# Mutating a helical minibinder against a polyketide cyclase/dehydrase/lipid transport protein

A single tryptophan is the only aromatic residue in this mostly helical site, which also offers isoleucines, prolines, alanines and several polar side chains. The target is a polyketide cyclase/dehydrase/lipid transport protein, possibly one domain of it, and the binder has 63 residues and three helices.

Target sequence: MKIKVERTGGIAAMTRVWTVDARTDSDLSQWQPILEACPWDAVPSTPRAAAAAFEAPQPDRFIYSITAGQRRAALPEQALTGPWRILVDTARAASEQSAGAFRPGPDDDAEAGSPS

Starting binder: SSELSPDLKTLLRILKAIFKNSGNRKFAYIILRTALQNFSAEDREKIIKAFRELIEEAKKKSQ

Predicted starting complex, target first:
Amino acid sequence: MKIKVERTGGIAAMTRVWTVDARTDSDLSQWQPILEACPWDAVPSTPRAAAAAFEAPQPDRFIYSITAGQRRAALPEQALTGPWRILVDTARAASEQSAGAFRPGPDDDAEAGSPS
Amino acid sequence: SSELSPDLKTLLRILKAIFKNSGNRKFAYIILRTALQNFSAEDREKIIKAFRELIEEAKKKSQ
């Protein structure tokens, strides 16, 4: 299963893309609680539908387009709350670790009790 | 100051479910660390304490 987050907008109308490939059964079981917490049926599935469903477009705000397997969602930044924010932020972090520009997090047994 | 915000409750529910489904502390830690950037210092302390309790509960189950 591929998880894709596209962020479009801002001053330069730029698009940023983060992709995560959840291939193993372990990967899928890690992502499942986040994906199931998101109300996919309660939000538009495309950026065009999101623009029609929300108030007047604001050109300096971001619109997020999210795909997880066959599930699709599109939300403006101000609607990216709760489980949607968790999904997007986690996918960005996981994608950046896979790109090799970001060091992996600590091992399970490396840091006991550290808050940060 | 004893009540958790709806966003904190949602985060804790997701973390608990990840722990139940996979037991993957590393993935749960990434989610926690990433999400904490969006909360106040007071809310951060509450969720870190709740997460530590989750880990302690899991250790008792494995004994």

All structures and outcomes here are model predictions, untested by experiment.

At the start, binder helix 1 lies against target Pro33, Ile34, Ala37, Pro83 and Ile86. On helix 2, binder Phe27 nestles among target Gln30, Trp31, Ile34 and Thr90. Each round mutates the working design, meaning the best binder so far.

## Round 1: p.Ala17Trp + p.Ile18Ser + p.Asn38Arg

With p.Ala17Trp + p.Ile18Ser + p.Asn38Arg, the binder is predicted to bind about as strongly as the starting design. On binder helix 1, Trp17 keeps alanine's contact with target Pro33, while Ser18 loses isoleucine's. Binder Arg38 trades a hydrogen bond to target Asp89 for a salt bridge, but sits beside the like-charged target Arg85. The pose shifts, and gains and losses may cancel. Nothing carries forward.

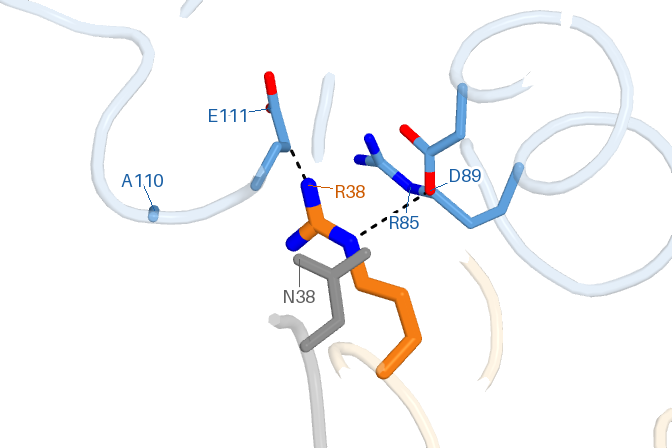
Binder p.Asn38Arg with target Arg85 and Asp89, showing the old side chain in gray, the new in orange and target residues in blue. Only one of the repeated predictions is pictured each time, with dashes for its possible hydrogen bonds; the description keeps to bonds found in a majority of the models.

## Round 2: p.Ile14Ser + p.Arg25Ser + p.Phe27Tyr

Predicted affinity for p.Ile14Ser + p.Arg25Ser + p.Phe27Tyr is severely compromised, and the set is dropped. The binder cannot be placed reliably, so only the old contacts offer clues. Binder Ile14 covered target Ile34, Ala37 and Ile86, a greasy patch that serine probably suits poorly. Tyrosine's hydroxyl may also crowd the space binder Phe27 filled.

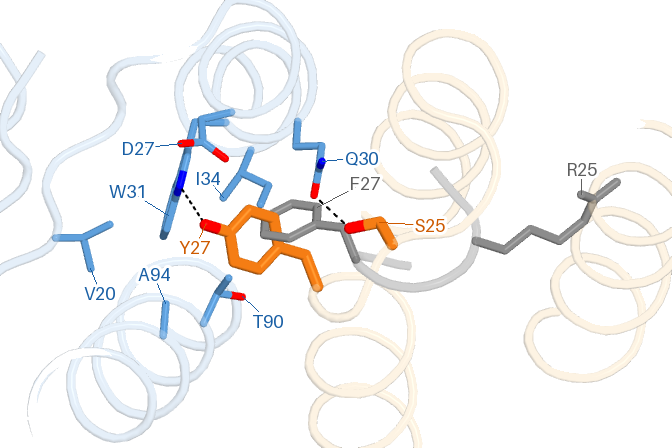
Binder p.Phe27Tyr and p.Arg25Ser with target Gln30, Trp31, Ile34 and Thr90.

## Round 3: p.Leu11Ile + p.Asn24Gln + p.Arg25Tyr

The model says p.Leu11Ile + p.Asn24Gln + p.Arg25Tyr greatly weakens the interface. No dependable pose emerges, and the starting design stays. Binder Leu11 rested on target Ile86, and binder loop residue Asn24 hydrogen-bonded to target Gln30. Altered branching or length could spoil those fits, though replacing binder Arg25, which had no lasting contact, may matter too.

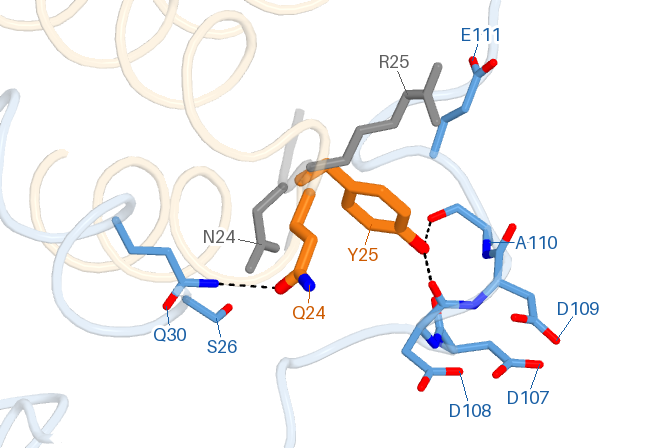
Binder p.Arg25Tyr and p.Asn24Gln with target residues including Ser26 and Gln30.

## Round 4: p.Asn38Tyr

According to the prediction, p.Asn38Tyr makes the binder no better or worse at holding the target. Like asparagine, tyrosine touches target Arg85 and hydrogen-bonds to target Asp89, and it also leans against that aspartate. The extra surface apparently adds little, so asparagine stays.

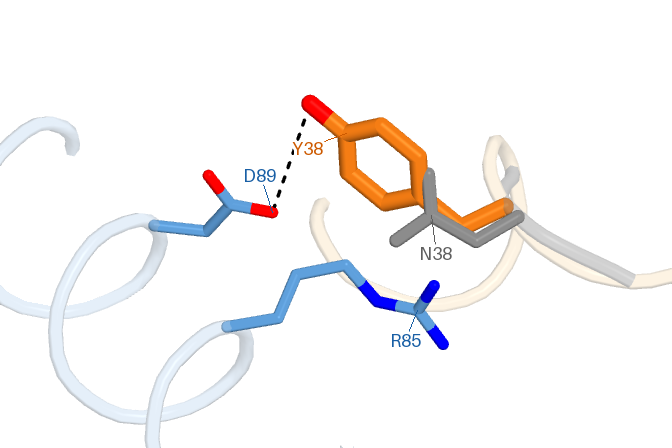
Binder p.Asn38Tyr with target Arg85 and Asp89.

## Round 5: p.Tyr29Arg + p.Ile31Thr + p.Gln37Pro

Introducing p.Tyr29Arg + p.Ile31Thr + p.Gln37Pro is expected to leave binding about the same. Of these helix 2 residues, only Ile31 engaged the target, at its Ile34 and Thr90, which threonine merely grazes. The binder shifts and its Ser22 meets target Gln30, possibly compensating. The set is not kept.

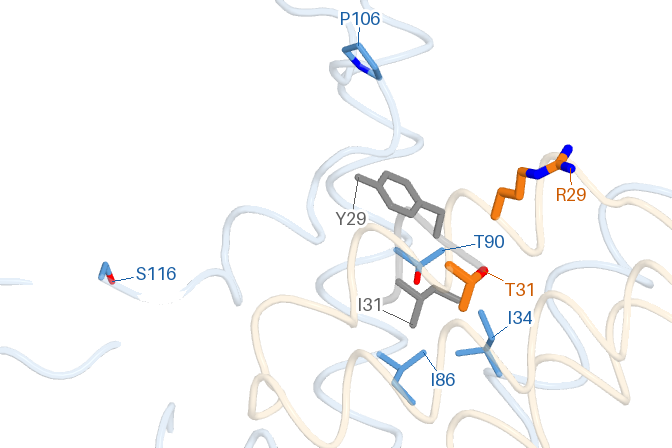
Binder p.Ile31Thr and p.Tyr29Arg with target Ile34, Ile86 and Thr90.

## Round 6: p.Thr10Ile

Evaluated alone, p.Thr10Ile gives about the same computed binding as the working design. Either side chain reaches from helix 1 to target Pro83, so a greasier residue seems to offer little here. Threonine stays.

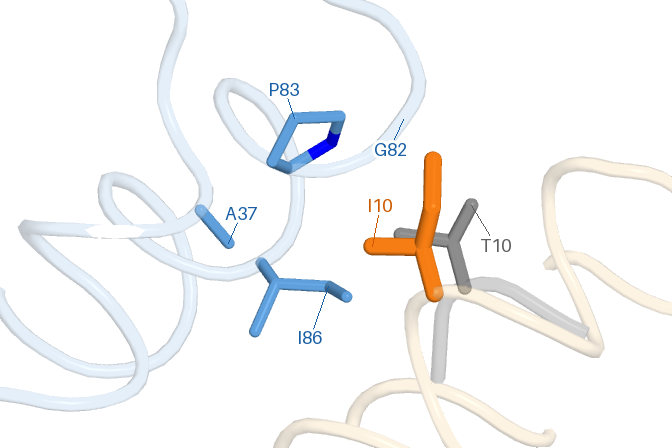
Binder p.Thr10Ile with target Ala37, Gly82, Pro83 and Ile86.

## Round 7: p.Ile30Leu

Predicted affinity for p.Ile30Leu is improved, and it enters the working design. On binder helix 2, isoleucine only skimmed target Ala93 and Gln97, whereas leucine settles onto target Ala93 and Ala94. Leucine branches one carbon farther from the backbone, which probably brings its methyl groups onto this shallow alanine surface.

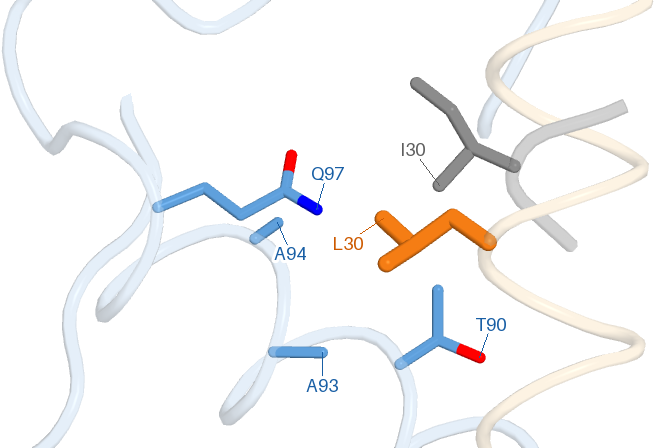
Binder p.Ile30Leu with target Thr90, Ala93, Ala94 and Gln97.

## Round 8: p.Ile14Arg + p.Arg25Val + p.Phe27Tyr + p.Ile31Met

The model says p.Ile14Arg + p.Arg25Val + p.Phe27Tyr + p.Ile31Met sharply weakens the interface. The variant has no trustworthy pose and is discarded. Binder Ile14, Phe27 and Ile31 all converged on target Ile34. Putting arginine's charge into that nonpolar cluster is a plausible cause, but no mutation is isolated.

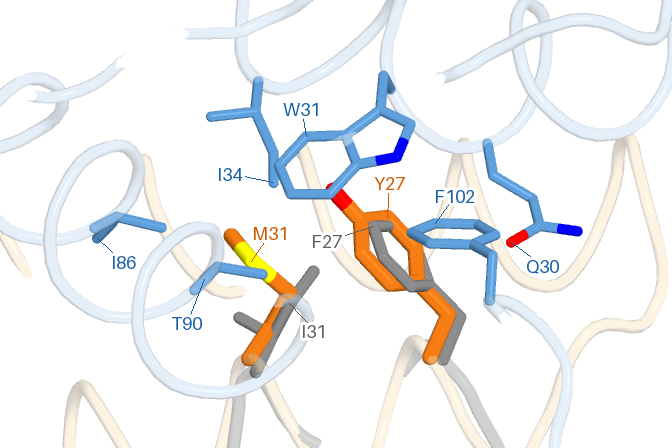
Binder p.Phe27Tyr and p.Ile31Met, laid onto the earlier pose, with target Gln30, Trp31, Ile34 and Thr90.

## Round 9: p.Glu3Tyr + p.Thr10Ile + p.Ile31Val

According to the prediction, p.Glu3Tyr + p.Thr10Ile + p.Ile31Val makes the binder better at holding the target, and all three carry forward. Binder Tyr3 stays off the interface, while its Ile10 retains target Pro83. Binder Val31 only brushes target Ile34 and Thr90, where isoleucine sat firmly, and binder Ser22 gains target Gln30. Since p.Thr10Ile alone was neutral earlier, the benefit may come from the others or the combination.

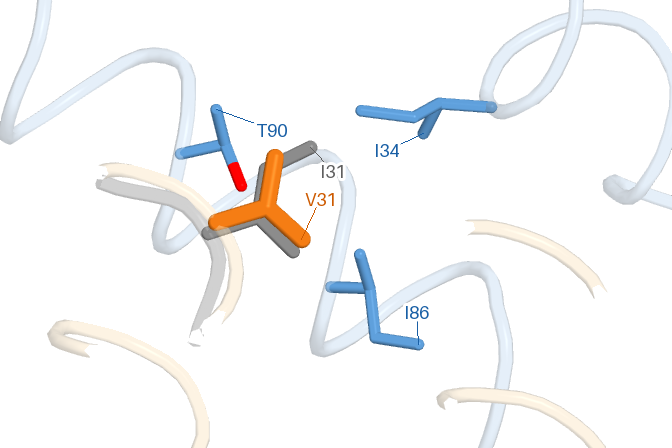
Binder p.Ile31Val with target Ile34, Ile86 and Thr90.

## Round 10: p.Thr34Ala

Introducing p.Thr34Ala is predicted to raise binding, and it is kept. Alanine preserves threonine's contact with target Asp89, and binder Val31 now rests against target Thr90. The smaller side chain may let helix 2 sit closer.

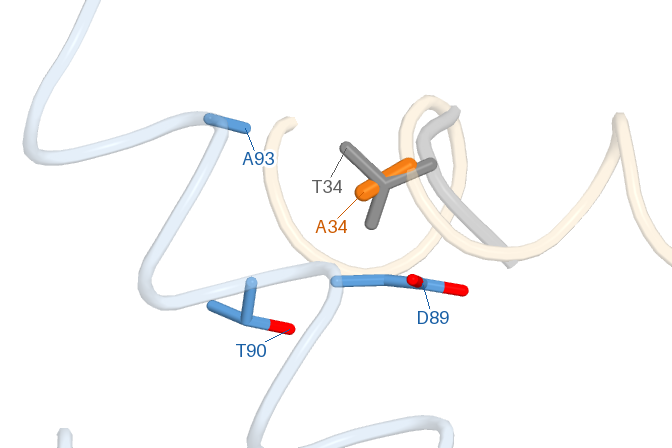
Binder p.Thr34Ala with target Asp89, Thr90 and Ala93.

## Round 11: p.Ser2Pro + p.Lys9Arg + p.Lys26Arg + p.Lys60Arg

With p.Ser2Pro + p.Lys9Arg + p.Lys26Arg + p.Lys60Arg, the binder is modelled to bind more strongly than the working design, and replaces it. None of these positions consistently touches the target, before or after. Binder Asn24 gains packing against target Gln30, while binder Ile10 loses target Gly82. These contacts don't really explain the gain.

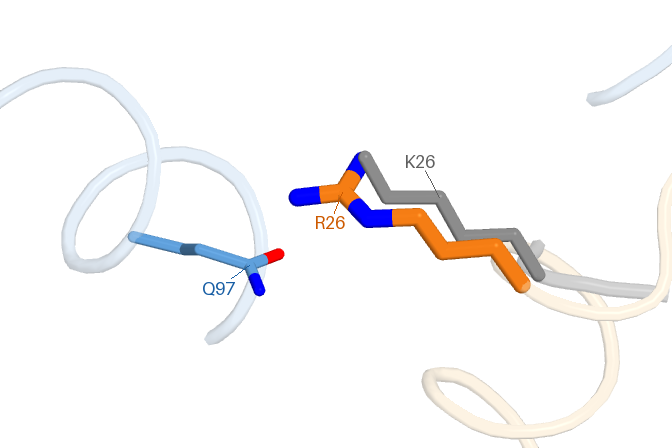
Binder p.Lys26Arg with target Gln97.

## Round 12: p.Leu30Trp

Computed affinity for p.Leu30Trp is badly compromised, so leucine stays. Tryptophan keeps target Ala93 and Ala94 and adds target Thr90 and Phe102, but the binder moves. Despite new contacts elsewhere, binder Phe27 and Val31 lose target Thr90, and binder Ala34 loses target Asp89. The bulky ring probably levers helix 2 out of its seat.

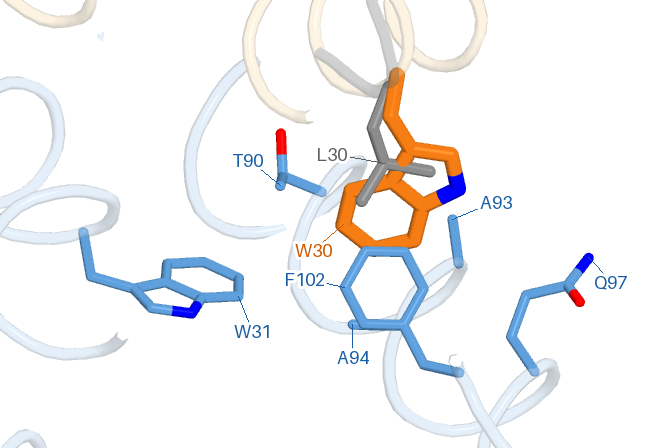
Binder p.Leu30Trp, with the old binder laid onto the new pose, beside target Thr90, Ala93, Ala94 and Phe102.

## Round 13: p.Ala17Gly + p.Asn21Val + p.Val31Ile

The model says p.Ala17Gly + p.Asn21Val + p.Val31Ile weakens the interface, and the set is dropped. Binder Ile31 regains target Ile34, and binder Val21 keeps target Ser29. However, binder Gly17 hardly reaches target Pro33, and binder Asn24 loses its hydrogen bond to target Gln30. Those losses, or glycine's tendency to loosen helices, could be responsible.

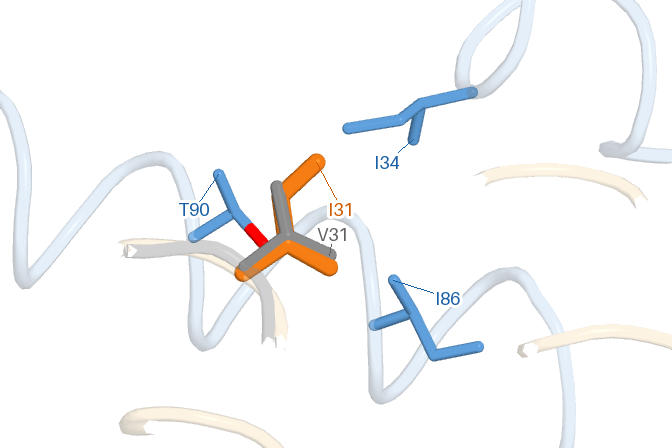
Binder p.Val31Ile, with the old binder laid onto the new pose, beside target Ile34, Ile86 and Thr90.

## Round 14: p.Asp7Glu + p.Leu8Ala + p.Lys61Ala

According to the prediction, p.Asp7Glu + p.Leu8Ala + p.Lys61Ala gives a better hold on the target, and the set is adopted. Binder position 7 gives up a faint touch on target Gly82, and the other two remain off the interface. The benefit may be indirect, since binder Ile10 recovers target Gly82 and binder Ser22 gains target Ser29 and Gln30.

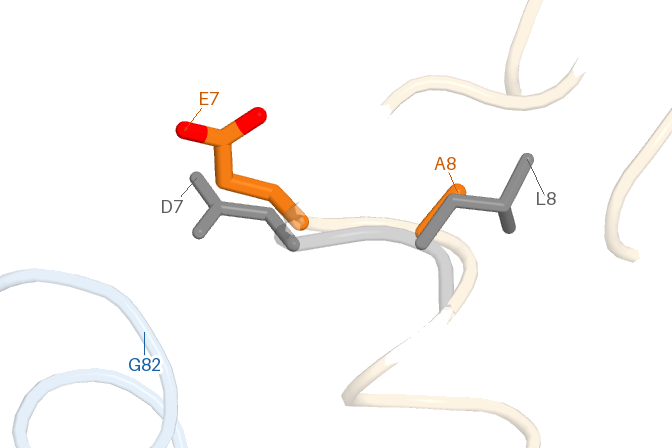
Binder p.Asp7Glu and p.Leu8Ala with target Gly82.

## Round 15: p.Arg25Lys + p.Ser40Asp + p.Asp43Glu

Introducing p.Arg25Lys + p.Ser40Asp + p.Asp43Glu is expected to leave binding intact. Neither the old nor the new side chains engage the target, and binder Ser22 releases target Gln30 at no evident cost. The working design is unchanged.

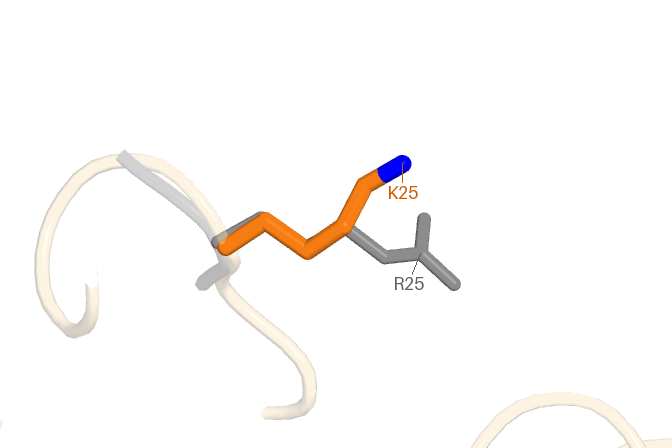
Binder p.Arg25Lys, with no target residue close enough to draw.

## Round 16: p.Arg25Lys

Evaluated alone, p.Arg25Lys gives a binder predicted to match the working design, so arginine stays. Neither residue holds the target steadily. Lysine preserves the positive charge, which may be why it is tolerated.

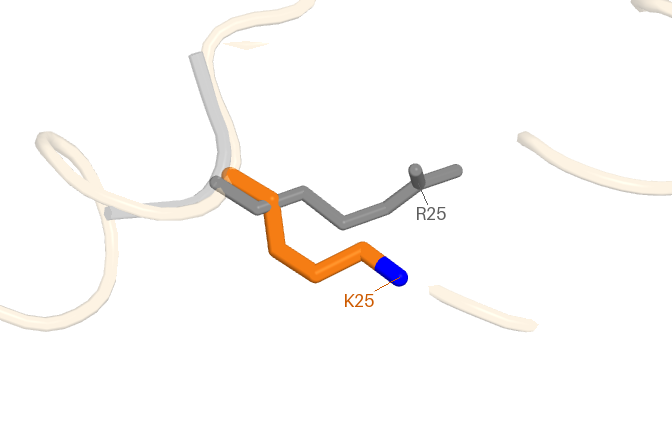
Binder p.Arg25Lys, without any target residue in drawing range.

## The resulting design

The best design comes from round 14 and is predicted to bind far better than the start.

Its sequence: SPYLSPEARILLRILKAIFKNSGNRRFAYLVLRAALQNFSAEDREKIIKAFRELIEEAKRASQ

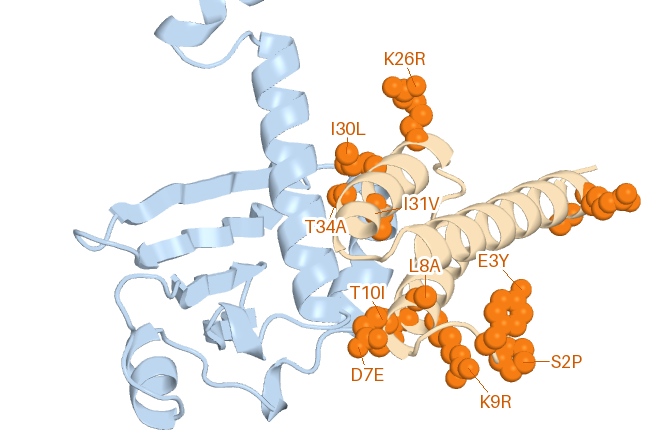
The whole complex, with the target pale blue, the binder pale orange and side chains that differ from the start as orange spheres.

## What this target wants from a binder

The predictions favor a nonpolar center, with binder Ile14 on target Ile34, Ala37 and Ile86, and binder Phe27 beside target Trp31. Around it, binder Ile10, Leu11, Ala17 and Ile18 cover target Pro83, Ile86 and Pro33.

Along binder helix 2, they favor modest size: Leu30 over target Ala93 and Ala94, and Ala34 against target Asp89, each supported by a single mutation. Binder Val31 suits target Thr90, though its contribution is never isolated. At the edges, binder Asn24 and Asn38 hydrogen-bond to target Gln30 and Asp89 respectively, and tyrosine serves equally at 38.

The clearest thing to avoid is tryptophan at binder position 30. Grouped mutations also cast doubt on polar or charged residues at binder position 14, tyrosine at 27, glycine at 17 and changes to Leu11 or Asn24. Every variant without a reliable pose also lost the charge at binder position 25, so arginine or lysine is the cautious choice there.